Q: How does an antibody grip a surface that mixes acidic and basic side chains with small nonpolar ones and stretches of bare backbone? That is the problem posed by this site on a subunit of an archaeal ferrous ion uptake system.

Target: MGGAVKTLLEVPEGRTVRVVDVAAGKGAAAMLYELGIRPGARVEVVKSGPGPVIVRVGGAKYSLGRGLAAKVIVEEEQG

Starting antibody Fv: VH: EVKLVESGGGLVKPGGSLKLSCTASGITFSGQETSWVRQIPEKRLEWVASIIDPELIYYPDSVKGRFTISRDNVRNILYLQMSSLRSEDTALYYCARSYSLEYWGQGTLVTVSS VL: DIVMTQAAFSNPVTLGTSASISCRSTKSLVSFSGITSLYWYLQKPGQSPQLLIYQLSNRYSGVPDRFSSSGSGTDFTLRISRVEAEDVGVYYCAQFLGDPTTFGGGTKLEIK

Predicted starting complex, target first:
Amino acid sequence: MGGAVKTLLEVPEGRTVRVVDVAAGKGAAAMLYELGIRPGARVEVVKSGPGPVIVRVGGAKYSLGRGLAAKVIVEEEQG
Amino acid sequence: EVKLVESGGGLVKPGGSLKLSCTASGITFSGQETSWVRQIPEKRLEWVASIIDPELIYYPDSVKGRFTISRDNVRNILYLQMSSLRSEDTALYYCARSYSLEYWGQGTLVTVSS
Amino acid sequence: DIVMTQAAFSNPVTLGTSASISCRSTKSLVSFSGITSLYWYLQKPGQSPQLLIYQLSNRYSGVPDRFSSSGSGTDFTLRISRVEAEDVGVYYCAQFLGDPTTFGGGTKLEIK
């Protein structure tokens, strides 16, 4: 396993990463879990830039506000 | 290979201002969490600012309203504008990159003294 | 703020023996997901801090396996087996769960 964990915001567009933690309070974590964004899940970053992050989880696309995306802690699957 | 270099530190009187810079090579700042962390002369580390993008900027209460973090993604430079400086702001200021603070510069010393 | 507490000095250790460094937090560092957001950094003399351990027990790339970390939600221990001269420095714990991120005061490891 290579480097340390990063936020979902630090993942380049087109990359798929694995969720390690949701470093958020109970309510925010529950919202992310409902989208399938939970430890062990694979998440593709479809679009990242100014404004919301577009992700693909389980074949569905979701728009995440950057504040909420910053609480999703991930690791690269390579290496 | 990865190198972060801080500059802009110096001696300043209470109430004064300074602007710190951090340049990076071998790694980009755009899209990444970048932070300023200071080390008080008696060894304590204190986080003082982070920026992910212009809408996601964070400060602890100790510096909020007095310090402004900003970043030039094209030139790969992180800044810290400090104003209303106090003696307790005396520290070695590090630039750090990533959520886990994996990369650190060597620091630039700020001394606030009469 | 979550306060991280460390003793300023460890007892000096003999080369090749084990050392332990303790850290305590005022609040559990366990997230809703069950991950403990406890980090360890080493600052060698004259150098900037370097990451050793992330999320309680994961060694950062290049960190020898003689470094290990464990703990509960509020009490944490960094263990260094077979201490070497290059291990001299100040060890900081940090928490990344609460806002703001906070560091312990650092524990200096000394060789006798």

A: It has to balance charge, hydrogen bonding and shape. All structures and changes in binding discussed here come from computational prediction, with no laboratory measurement. Numbering is sequential along each chain, not by an antibody convention.

Q: The first candidate is light Q55D, in CDR-L2, where the glutamine rests against target V5. What happens?

A: It is predicted to destabilize the complex severely, and no reliable binding geometry emerges. A shorter, charged side chain is probably a poor neighbor for valine, and target D21 nearby may repel it.

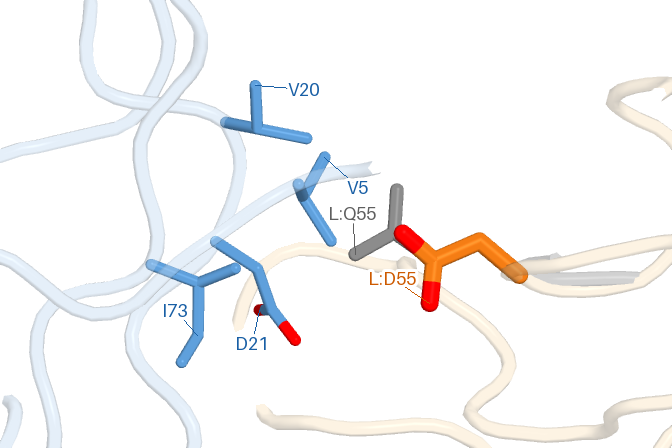
Light Q55D overlaid on the parent pose, with the old side chain gray, the new one orange, and target V5, V20, D21 and I73 blue. Throughout, dashed lines are the polar contacts of just the one model drawn; the text counts only contacts that most of the models share.

Q: What about light F32I with light Y54S? F32, in CDR-L1, lies against target K26, A29 and Y33, and framework Y54 covers target A4 and V5.

A: This candidate is predicted to bind far more weakly, with its placement uncertain. Losing aromatic surface at both patches is a plausible cause, but the blame cannot be divided.

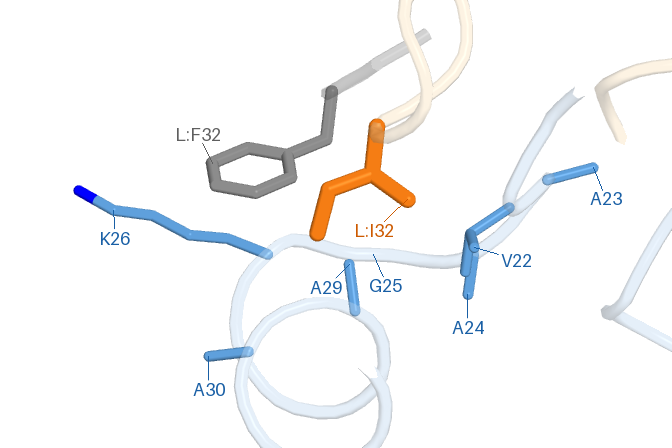
Light F32I overlaid on the parent pose, near target V22, K26, A29 and A30.

Q: Light Y60, in CDR-L2, lies over target G3 and A4. How does Y60I fare?

A: Weaker binding is predicted, and the new contacts cannot be assigned reliably. Glycine and alanine leave the backbone exposed, which a flat ring may cover better than a branched chain.

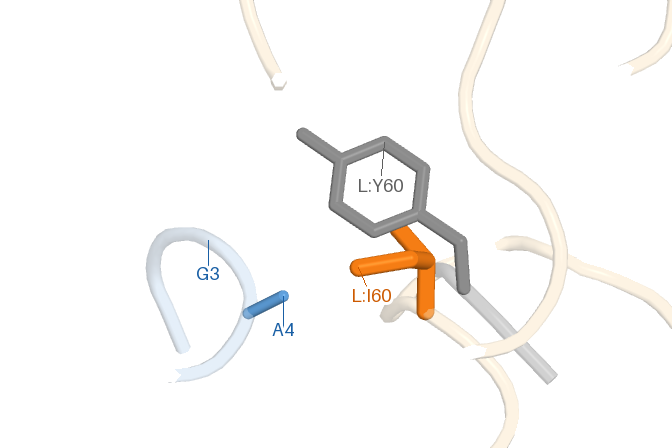
Light Y60I beside target G3 and A4.

Q: And light F32S alone, at the ring touching target K26, A29 and Y33?

A: The edit is predicted to destabilize the complex greatly, leaving no trustworthy pose. Serine is presumably too small and polar to cover this face of the target helix.

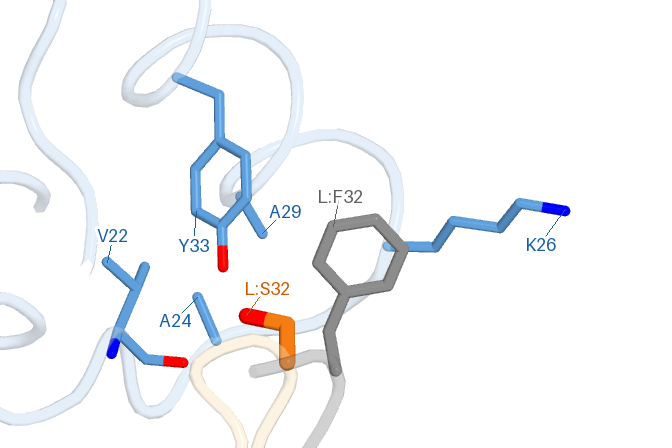
Light F32S overlaid on the parent pose, near target K26, A29 and Y33.

Q: Take heavy D53S with light S31D. D53, in CDR-H2, presses against target R66 in a salt bridge, while S31, in CDR-L1, hydrogen-bonds to target D21.

A: Much weaker binding is predicted, with no well-defined arrangement. One edit removes a charge pair and the other sets an acid beside an acid, so either could be responsible.

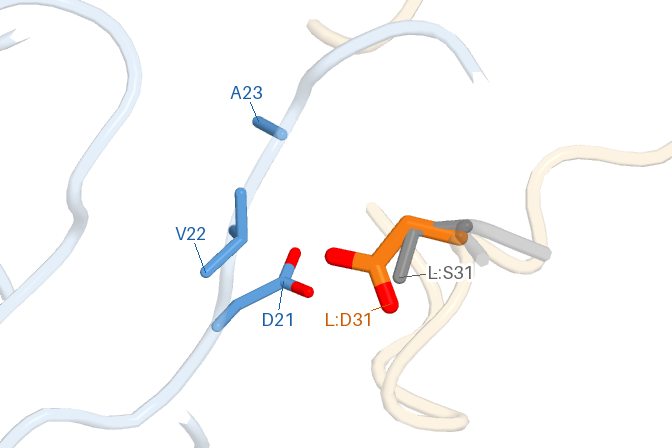
Light S31D overlaid on the parent pose, near target D21, V22 and A23.

Q: What follows from heavy E102L plus light I35N? E102, in CDR-H3, touches target A4 and hydrogen-bonds to its backbone. I35, in CDR-L1, leans on target D21.

A: Together they are predicted to destabilize the complex, and the pose is unclear. Leucine's side chain cannot hydrogen-bond and asparagine offers less nonpolar surface, though neither effect is isolated.

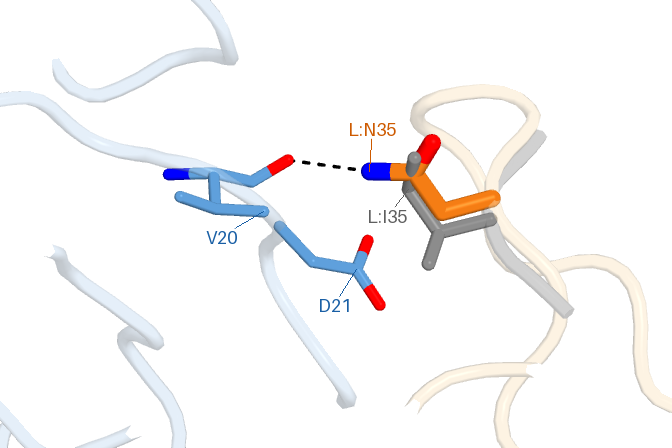
Light I35N beside target V20 and D21.

Q: Suppose the tyrosine over target G3 and A4 becomes alanine, light Y60A.

A: That candidate is predicted to bind more weakly, without a dependable pose. Since isoleucine also falls short, nonpolar character alone seems insufficient, and the ring's breadth probably matters.

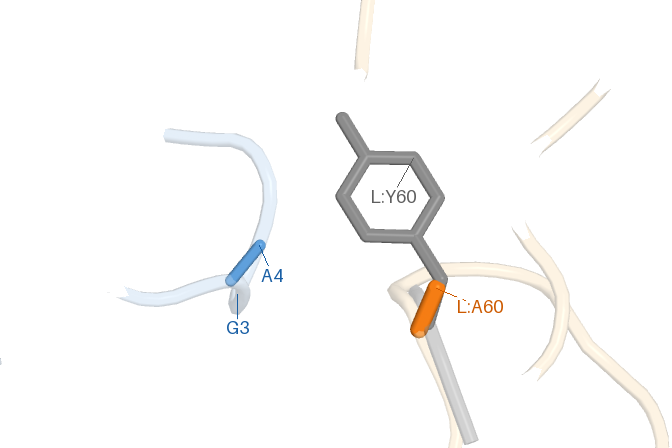
Light Y60A beside target G3 and A4.

Q: Light S33, in CDR-L1, hydrogen-bonds to target D21, target Y33 and the backbone of target V22, and touches target D21 and P39. What does S33Y do?

A: It is predicted to bind more tightly and becomes the parent sequence. The serine's hydrogen bonds disappear, and the ring settles against target V22 and P39. Covering these nonpolar residues apparently outweighs polar bonds that water could also supply.

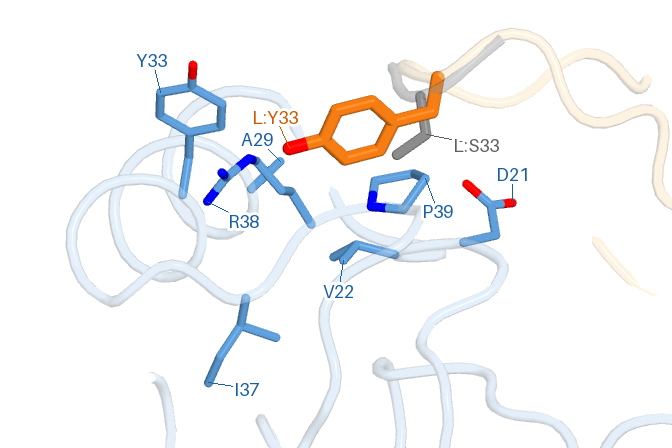
Light S33Y among target D21, V22, Y33, R38 and P39.

Q: Consider heavy E33L with light I35V. E33, in CDR-H1, makes a backbone hydrogen bond to target E10, with their negative charges close together. I35 contacts target D21.

A: The pair is predicted to stabilize the complex greatly, and both edits enter the parent sequence. Heavy L33 keeps the backbone bond, light V35 still meets target D21, and light Y33 now reaches target Y33. Relief of charge repulsion is a likely explanation, but the valine's share is unknown.

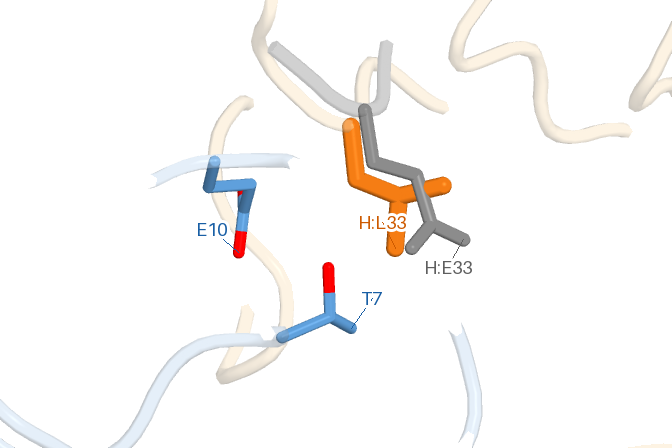
Heavy E33L beside target T7 and E10.

Q: How about light S31H, replacing the serine that hydrogen-bonds to target D21?

A: The prediction is far weaker binding. Yet histidine keeps that bond, touches target D21 and A23, and bonds to the backbone of target V22 and A24. Light Y33 also gains a bond to the backbone of target A29. These contacts do not explain the loss, and a longer contact list need not mean a better fit.

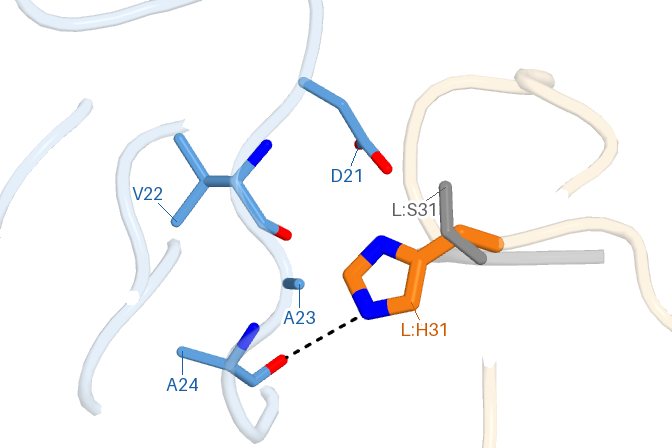
Light S31H beside target D21, V22, A23 and A24.

Q: Heavy Y99, in CDR-H3, nestles against target V5, K6, T7 and I73 and makes a backbone hydrogen bond to target E10. What is the effect of Y99S?

A: It is predicted to destabilize the complex sharply, and the antibody cannot be placed with confidence. Serine probably leaves much of that space unfilled.

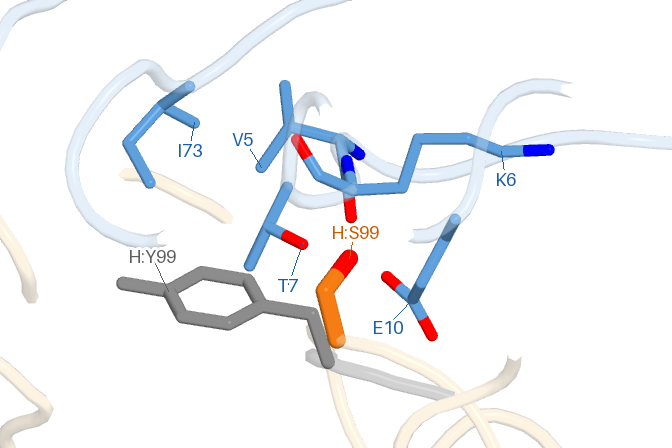
Heavy Y99S overlaid on the parent pose, near target V5, K6, T7, E10 and I73.

Q: And heavy Y99L, at that same spot among target V5, K6, T7, E10 and I73?

A: This candidate is predicted to bind more weakly, though the drop is smaller than with serine. Leucine retains the packing partners, but the bond to target E10 goes, as does the contact between light Y33 and target Y33. Nonpolar bulk seems to do part of tyrosine's job.

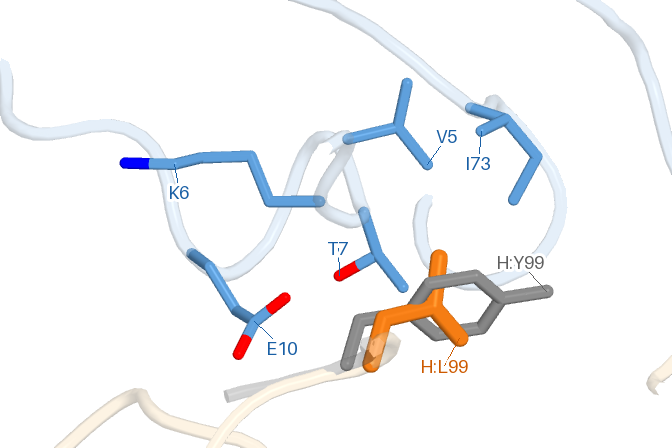
Heavy Y99L among target V5, K6, T7, E10 and I73.

Q: What of heavy D53M with light Y33R? D53 forms the salt bridge to target R66, and in the parent sequence light Y33 contacts target V22, Y33, R38 and P39.

A: A large destabilization is predicted, with no credible pose. The salt bridge and the aromatic ring are removed together, so this candidate cannot separate their roles.

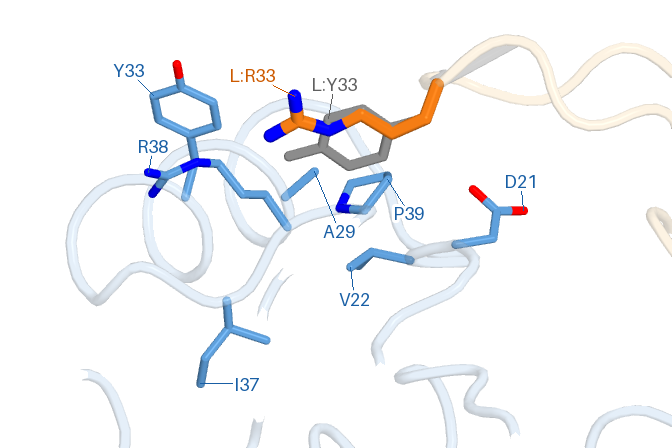
Light Y33R, from the candidate with heavy D53M, overlaid on the parent pose near target V22, Y33, R38 and P39.

Q: Then what does light Y33R do by itself, in place of the ring against target V22, Y33, R38 and P39?

A: It is predicted to bind much more weakly. Arginine keeps only the contact with target Y33. A flexible cation probably covers valine and proline poorly, and target R38 may repel it.

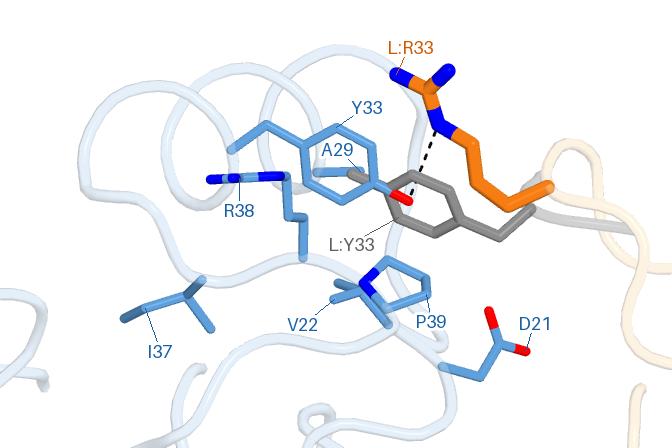
Light Y33R near target V22, Y33, R38 and P39.

Q: Suppose heavy D53I accompanies light Y33R, changing the partner of target R66 and that same ring.

A: The combination is predicted to destabilize the complex strongly, and its geometry is unresolved. Light Y33R causes a large loss alone, so this says little about isoleucine at heavy 53.

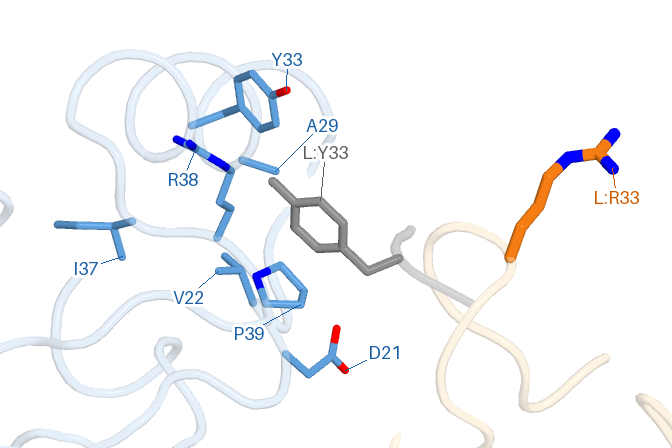
Light Y33R, from the candidate with heavy D53I, overlaid on the parent pose near target V22, Y33, R38 and P39.

Q: Light F32 now rests on target K26 and A29. How does F32Y compare?

A: Predicted binding is essentially unchanged, so the parent sequence stays. Tyrosine keeps those contacts and adds target A30, while light Y33 picks up target D21 and A29, including a hydrogen bond to the A29 backbone. The ring seems to be what counts, with the hydroxyl merely tolerated.

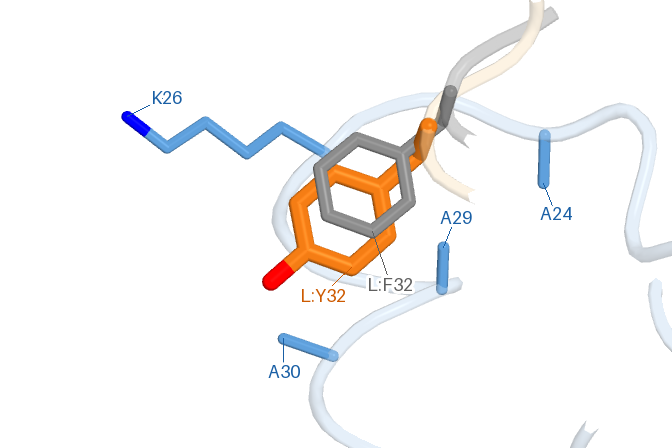
Light F32Y beside target A24, K26, A29 and A30.

Q: Which design comes out best overall?

A: The one carrying light S33Y, heavy E33L and light I35V. It is predicted to bind far more tightly than the start, with moderate confidence in the modelled interface.

Final sequence: VH: EVKLVESGGGLVKPGGSLKLSCTASGITFSGQLTSWVRQIPEKRLEWVASIIDPELIYYPDSVKGRFTISRDNVRNILYLQMSSLRSEDTALYYCARSYSLEYWGQGTLVTVSS VL: DIVMTQAAFSNPVTLGTSASISCRSTKSLVSFYGVTSLYWYLQKPGQSPQLLIYQLSNRYSGVPDRFSSSGSGTDFTLRISRVEAEDVGVYYCAQFLGDPTTFGGGTKLEIK

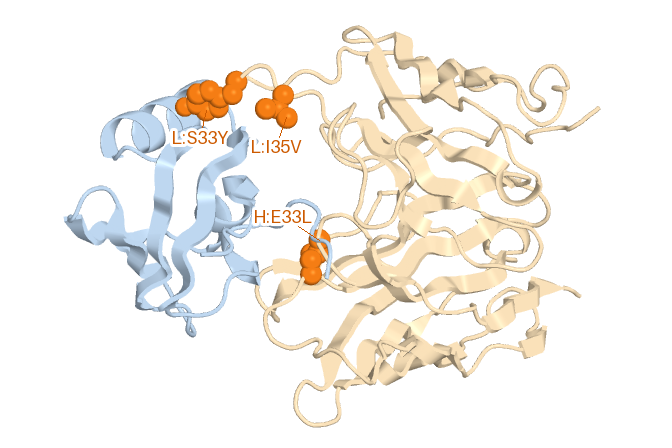
The final complex, with the target pale blue, the antibody pale orange, and heavy L33, light Y33 and light V35 as orange spheres.

Q: So what does this target want from a binder?

A: The predictions favor aromatic rings at several patches: heavy Y99 against target V5, K6, T7 and I73, light Y60 over target G3 and A4, light F32 or Y32 on the helix at target K26 and A29, and light Y33 against target V22 and P39. Near target D21, they favor serine at light 31 and neutral glutamine at light 55.

Uncharged leucine at heavy 33, beside target E10, is favored together with valine at light 35. Keeping heavy D53 for target R66, and heavy E102 and light Y54 for target A4, looks prudent, although each is changed only alongside another edit. The predictions argue against shrinking the rings, placing acids near target D21 or E10, putting arginine beside target R38, or choosing a residue just because it adds hydrogen bonds.